The target is the DUF3562 domain-containing protein from Georgenia yuyongxinii: MASRADELHQLDMIIERLAGAHAGTPREHIVATVHAAYARFDASPVRDFVPMLVERAVRRQLGSPVAQAS

The starting binder is a nanobody, numbered sequentially along its chain: QVKLQESGGGLVQPGGSLRLSCASSVPLSLALYLGWYRQAPGKQRELVAGIVDADNTRYADSVKGRFTISRDDAKNTVFLQMNSLTTEDTAVYYCNAGIDLRGRFHNYWGQGTQVTVSS

Computed backbone of the complex, before any changes:
């Protein structure tokens, strides 16, 4: 099982990818959205897919990355 | 009630192949992820392969290039194709699913199927 430290490192990488794809979205909003999605899995005993599921959930919430304009 | 049932295990010689199946009592579209784990005697259970969707698969380093996870939604079945088997692959293999039911996330496990690789 991956450690929580490993999961948090993967979340940081997810935040960087999302910030790059969503330049019109404030970084703090991306960070908050990622951590809110992550918290939903706090009680899950199986953690191997948590970063993948978090990234998918946040991408759906933020919408199309290239369609965003200021 | 969600039930997962593995099949396809057995005895095989090194270098051989097996195909494991995991039948689900519910549509696979309800799953956030589907996976295969294994546990050898005296070892911790480990992830072998997982699938979130067609473009999001994950494999343990020890099985990359030899094992392939797939799903057939029409048959409600997840597969693990295992090629070029070695004695290190001997384990009980478990099917696992994370399923969202009525807004609640649940984990389900099959009972396991024994794979034995022996000369």
């Amino acid at each position: 099982m991956a450690s929580r430290a490993d999961e948090l490192h993967q979340l940081d990488m997810i935040i960087e990818r999302l910030a790059g794809a969503h330049a019109g979205t404030p970084r703090e909003h991306i960070v908050a959205t990622v951590h809110a999605a992550y918290a939903r899995f706090d009680a899950s005993p199986v953690r191997d897919f948590v970063p993948m599921l978090v990234e998918r959930a946040v991408r759906r919430q933020l919408g199309s990355p290239v369609a965003q304009a200021s | 009630q969600v039930k997962l049932q593995e099949s396809g295990g057995g005895l095989v010689q090194p270098g051989g192949s097996l195909r494991l199946s995991c039948a689900s009592s519910v549509p696979l579209s309800l799953a956030l992820y589907l996976g295969w784990y294994r546990q050898a005697p005296g070892k911790q259970r480990e992830l072998v392969a997982g699938i979130v969707d067609a473009d999001n698969t994950r494999y343990a380093d020890s099985v990359k290039g030899r094992f392939t996870i797939s799903r057939d939604d029409a048959k409600n079945t997840v597969f693990l194709q295992m090629n070029s088997l070695t004695t290190e692959d001997t384990a009980v293999y478990y099917c696992n699913a994370g399923i969202d039911l009525r807004g609640r996330f649940h984990n389900y496990w099959g009972q396991g199927t024994q794979v034995t690789v022996s000369s």

All structures and changes in binding here are predicted, not measured.

The first round mutates the binder from R to L at position 58 and N to I at position 107. R58 hydrogen-bonds to the backbone of target D48, and N107 rests on target V46. Is predicted binding up, down or flat? Up, by a lot, making this the baseline, the design that later mutations build on. L58 lies against target F49 and M52, while I107 covers target P45 and V46. Nonpolar side chains probably suit these greasy patches better, though neither mutation can claim the credit alone.

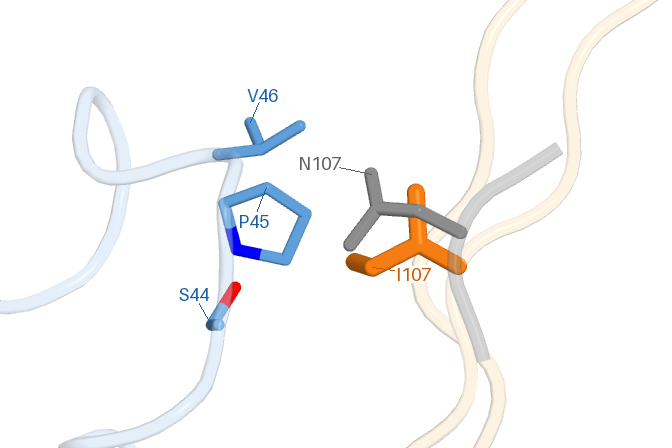
N to I at position 107 beside target S44, P45 and V46, with the old side chain gray, the new one orange and target residues blue. The close-ups each come from a single predicted structure, whose polar contacts are dashed; the discussion ignores those that don't recur across predictions.

Next come L to W at position 32 and L to F at position 34. L32 sits against target L53, and L34 grazes target F49. What verdict describes the predicted effect on binding? Decline. The baseline stays. W32 adds contact with target F41 and F34 remains marginal, so the contacts don't explain the loss.

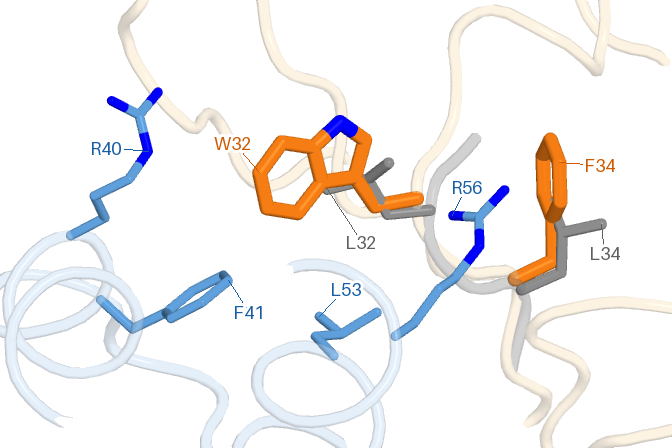
L to W at position 32 and L to F at position 34, near target F41 and L53.

Binder L32 and Y33 touch target L53 and F49, respectively. What do L to F at position 32 and Y to F at position 33 do to predicted affinity? They lower it sharply. No reliable bound structure emerges, leaving it unclear whether the added bulk or the missing hydroxyl matters.

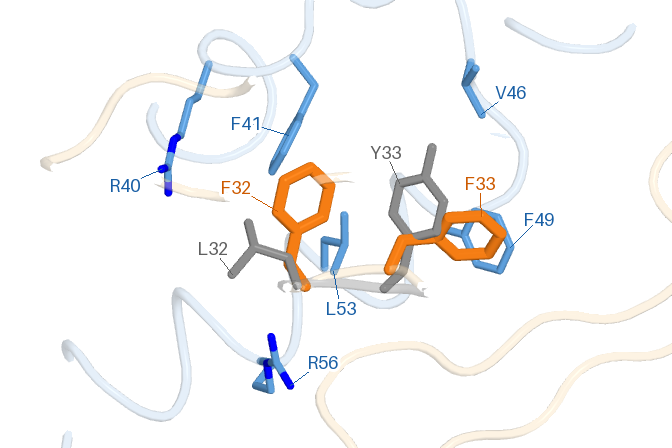
L to F at position 32 and Y to F at position 33, overlaid on the baseline pose near target F49 and L53.

Round four tries Y to R at position 33 and V to Y at position 52. Y33 leans on target F49, while V52 nestles against target M52, L53 and R56, with a backbone hydrogen bond to that arginine. True or false: predicted binding is weaker than the baseline's? True, much weaker. The binder cannot be placed with confidence; a charge beside a hydrophobic patch or a ring in a tight space could be responsible.

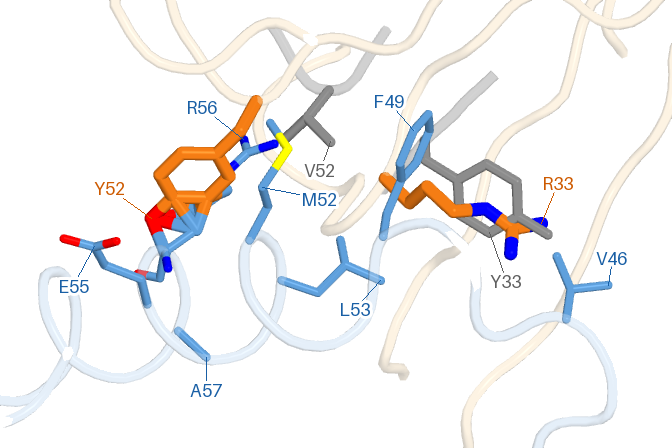
V to Y at position 52 and Y to R at position 33, near target F49, M52, L53 and R56.

Now take L to Q at position 32 and G to Q at position 103. L32 contacts target L53, while G103 has no consistent partner. Does computed binding rise, fall or stay flat? It stays about flat, and neither mutation is kept. Q32 retains target L53 and hydrogen-bonds to target R56, while Q103 brushes target R40. The new bonds may only repay the cost of displacing water.

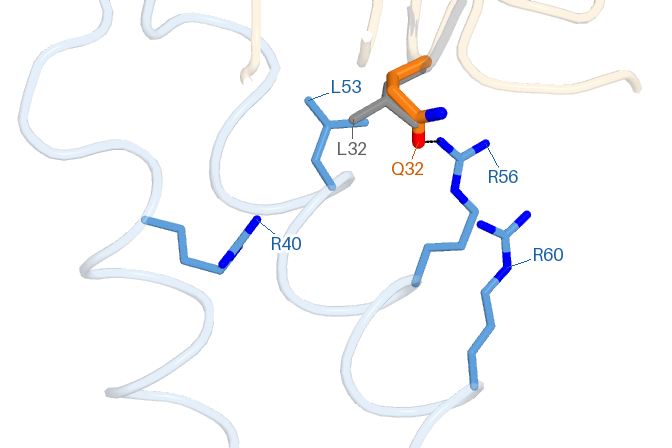
L to Q at position 32, with target R40, L53, R56 and R60.

Round six makes G to Y at position 35 and I to L at position 51, where both original residues only skim target F49. What is the expected effect on binding? Decline, and a large one. There is no dependable pose to inspect, but tyrosine may not fit where glycine sits.

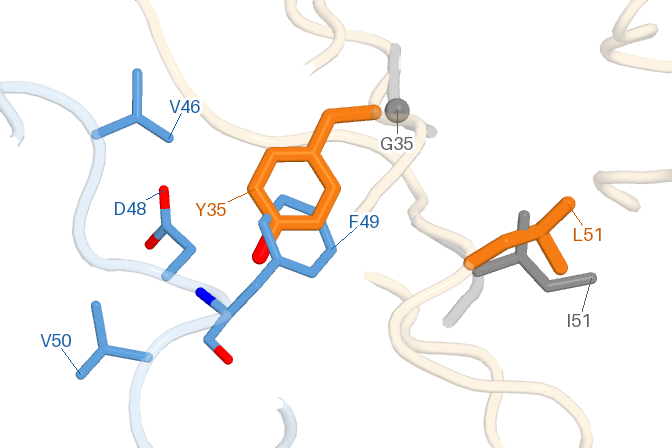
G to Y at position 35 and I to L at position 51, overlaid on the baseline pose near target D48 and F49.

Binder Y33 rests on target F49, and binder D53 only brushes target R56 in this baseline. What do Y to H at position 33 and D to G at position 53 do to modelled affinity? They raise it, and both join the baseline. H33 touches target F49 and L53, and G53 stays marginal. Binder V52 gains target F49, while binder L32 and L58 lose their hold on target L53 and F49, respectively. A smaller ring and a more flexible loop may let the surfaces settle together.

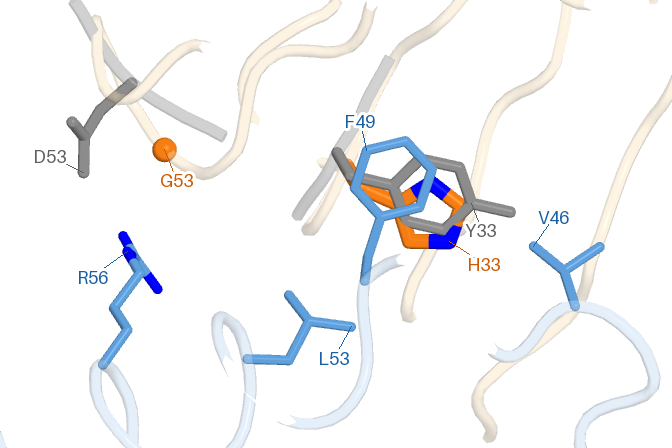
Y to H at position 33 and D to G at position 53, near target F49, L53 and R56.

Round eight pairs L to T at position 32 with V to Y at position 52. L32 now makes only glancing contacts, whereas V52 meets target F49, M52, L53 and R56. True or false: this variant is predicted to bind less tightly? True, by a wide margin. T32 stays peripheral, and Y52 keeps only target F49 and M52. Binder L58 regains target F49, but binder N56 loses target M52. The ring seems a poor fit for valine's niche.

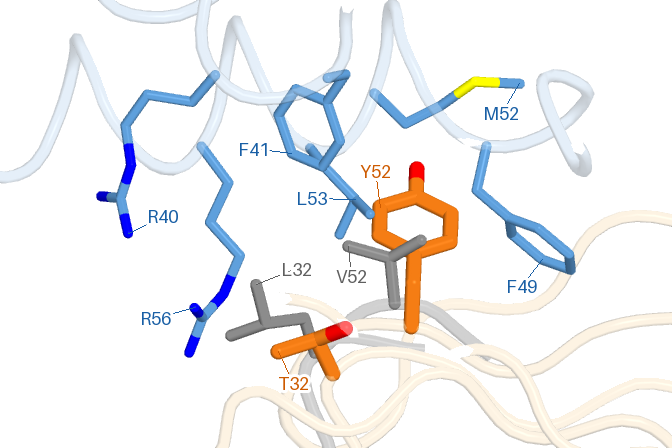
V to Y at position 52 and L to T at position 32, near target F49, M52, L53 and R56.

Next are L to G at position 32 and F to W at position 105. L32 skims target R40, F41, L53 and R56, while F105 lies against target F41 and S44. Up, down or flat for predicted binding? Up, and this becomes the baseline. W105 keeps target F41, reaches target L53 and hydrogen-bonds to target S44. G32 makes little contact, and binder L58 recovers target F49. Tryptophan's broad ring and NH donor plausibly suit this partly polar patch, though glycine may contribute too.

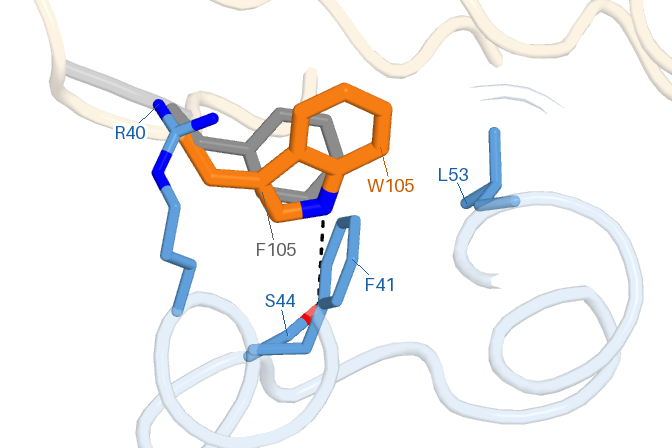
F to W at position 105, with target R40, F41, S44 and L53.

Round ten tries G to A at position 32, on the fringe of target L53 and R56, and V to N at position 52, against target F49, M52, L53 and R56. Which word sums up the computed change in binding? Decline, a steep one. No trustworthy pose results, but polar asparagine is probably ill-suited to valine's largely greasy surroundings.

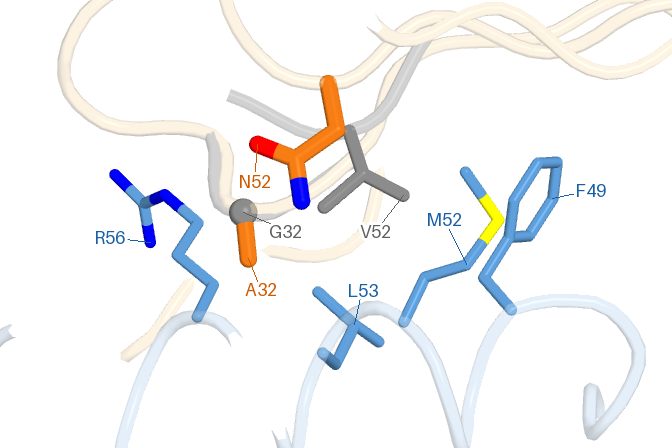
V to N at position 52 and G to A at position 32, overlaid on the baseline pose near target F49, M52, L53 and R56.

Binder N56 touches target M52, and binder I107 covers target P45 and V46. How do N to S at position 56 and I to L at position 107 affect predicted affinity? They lower it. L107 keeps the same partners, but S56 hardly reaches target M52, and binder W105 loses its hydrogen bond to target S44. Small changes in length and branching may loosen the fit.

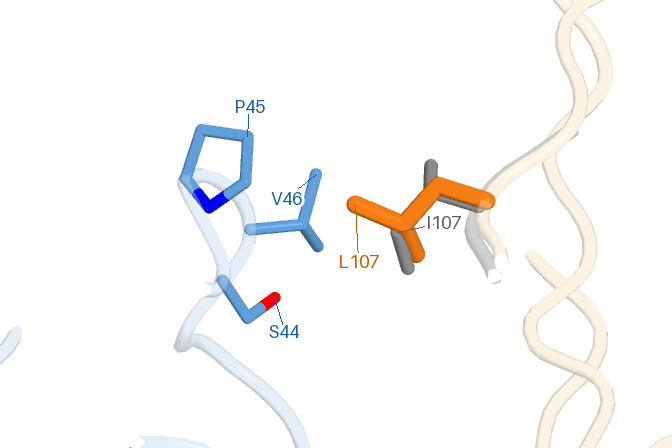
I to L at position 107, with target S44, P45 and V46.

Round twelve makes N to V at position 96 and D to E at position 100. N96 grazes target V46, and D100 forms a salt bridge with target R40. True or false: modelled binding weakens? True, and greatly. Neither new residue holds a steady contact. Binder H33 gains target L53, but binder W105 loses its bond to target S44 and binder W109 leaves target V46. Since glutamate keeps the charge, the salt bridge may depend on precise geometry.

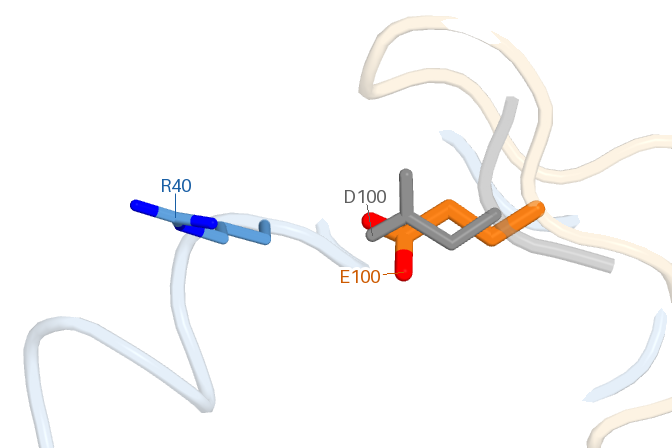
D to E at position 100, with target R40.

Now consider H to Q at position 33 and W to F at position 105. H33 rests on target F49, and W105 engages target F41, L53 and S44. Does expected binding go up, go down or hold? It goes far down. Q33 touches target F49 and L53, and F105 keeps target F41 and L53 but lacks the hydrogen bond to target S44. Losing that bond, histidine's ring or both could explain the drop.

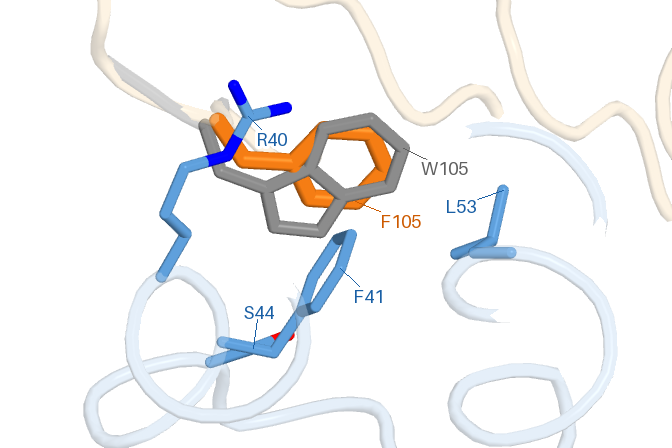
W to F at position 105, with target R40, F41, S44 and L53.

Round fourteen brings N to F at position 96, which skims target V46, and I to Y at position 107, which covers target P45 and V46. A verdict on the predicted binding consequence? Decline, and a severe one. F96 meets target V46 and F49, and Y107 adds a hydrogen bond to target S44. However, binder V52 loses target L53 and R56, and binder D100 loses its salt bridge. The larger rings may pry other parts of the interface apart.

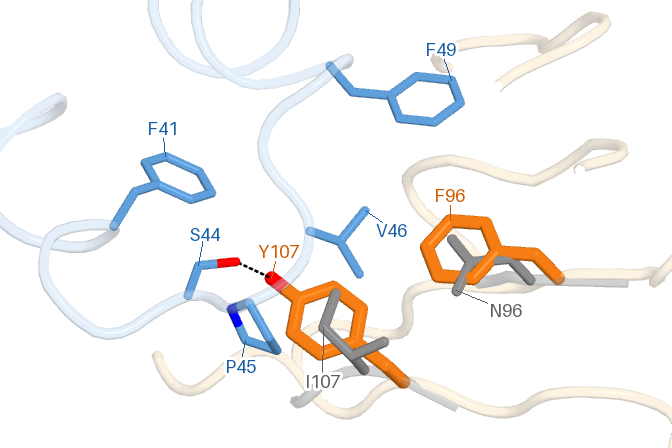
I to Y at position 107 and N to F at position 96, near target S44, P45, V46 and F49.

Binder G32 brushes target L53 and R56, while binder L58 lies on target F49 and M52. What do G to N at position 32 and L to I at position 58 do to computed affinity? They reduce it. Both positions keep their partners, so the contacts offer no explanation.

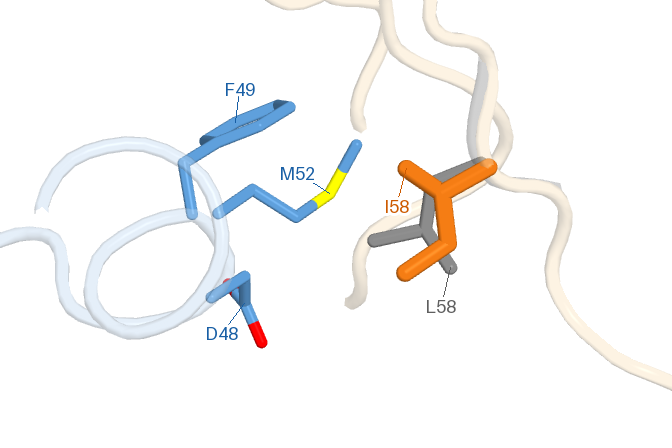
L to I at position 58, with target D48, F49 and M52.

Round sixteen tries V to W at position 52 and D to Y at position 100. V52 contacts target F49, M52, L53 and R56, and D100 pairs with target R40. True or false: the variant is expected to bind less tightly than the baseline? True, far less. W52 loses target R56, and Y100 touches target R40 without a complementary charge. Binder H33 gains target L53, but binder N56 loses target M52 and binder W105 trades its hydrogen bond for simple contact. Crowding and the lost salt bridge are both plausible causes.

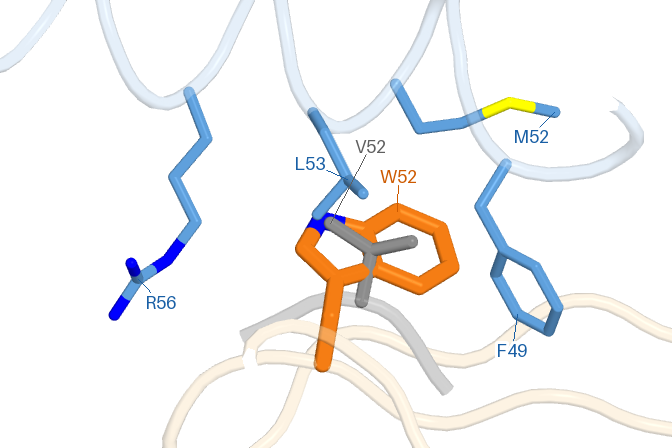
V to W at position 52, with target F49, M52, L53 and R56.

Then come G to E at position 50 and R to S at position 104, where the old residues lightly touch target F49 and R40, respectively. Is predicted binding up, down or flat? Down, heavily, with no convincing bound arrangement. Glutamate might crowd target F49 or repel target D48, but that is a guess.

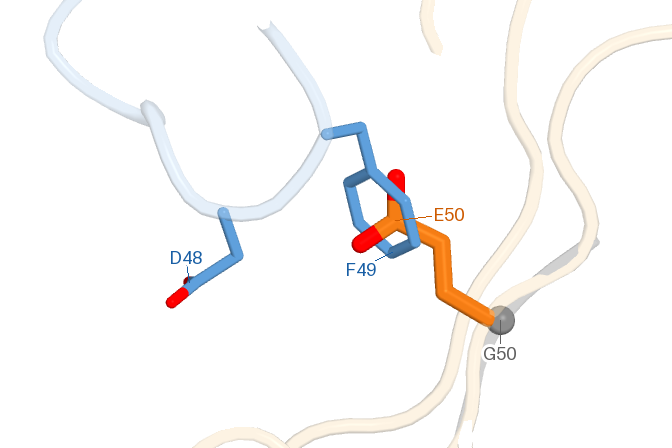
G to E at position 50, overlaid on the baseline pose near target D48 and F49.

The best design carries the mutations from rounds one, seven and nine, and is predicted to bind far better than the start: QVKLQESGGGLVQPGGSLRLSCASSVPLSLAGHLGWYRQAPGKQRELVAGIVGADNTLYADSVKGRFTISRDDAKNTVFLQMNSLTTEDTAVYYCNAGIDLRGRWHIYWGQGTQVTVSS

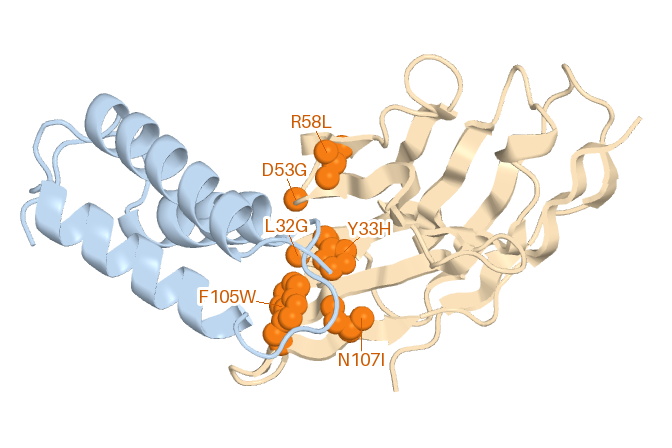
The final complex, with the target pale blue, the binder pale orange and side chains that differ from the start as orange spheres.

So what does this target want? The predictions favor compact nonpolar side chains on its hydrophobic surface: binder V52 against target F49, M52, L53 and R56, binder L58 on target F49 and M52, and binder I107 on target P45 and V46. They also favor a small ring at binder position 33 and a broad, hydrogen-bonding one at 105, where tryptophan spans target F41, L53 and S44. Glycine suffices at binder positions 32 and 53.

The favored design also keeps the short, acidic binder D100 paired with target R40, and binder N56 against target M52. The binder's framework adds Y37 and L47 around target D48 and F49, and W109 on target V46, though none of the three is varied.

Because mutations come in pairs, lessons about single positions are inferences. Still, the predictions argue against large or polar residues at binder position 52, bulk in place of binder G35 or G50, and changes that cost the bonds to target R40 or S44. Even swapping leucine and isoleucine deserves caution, and extra contacts alone do not ensure better predicted binding.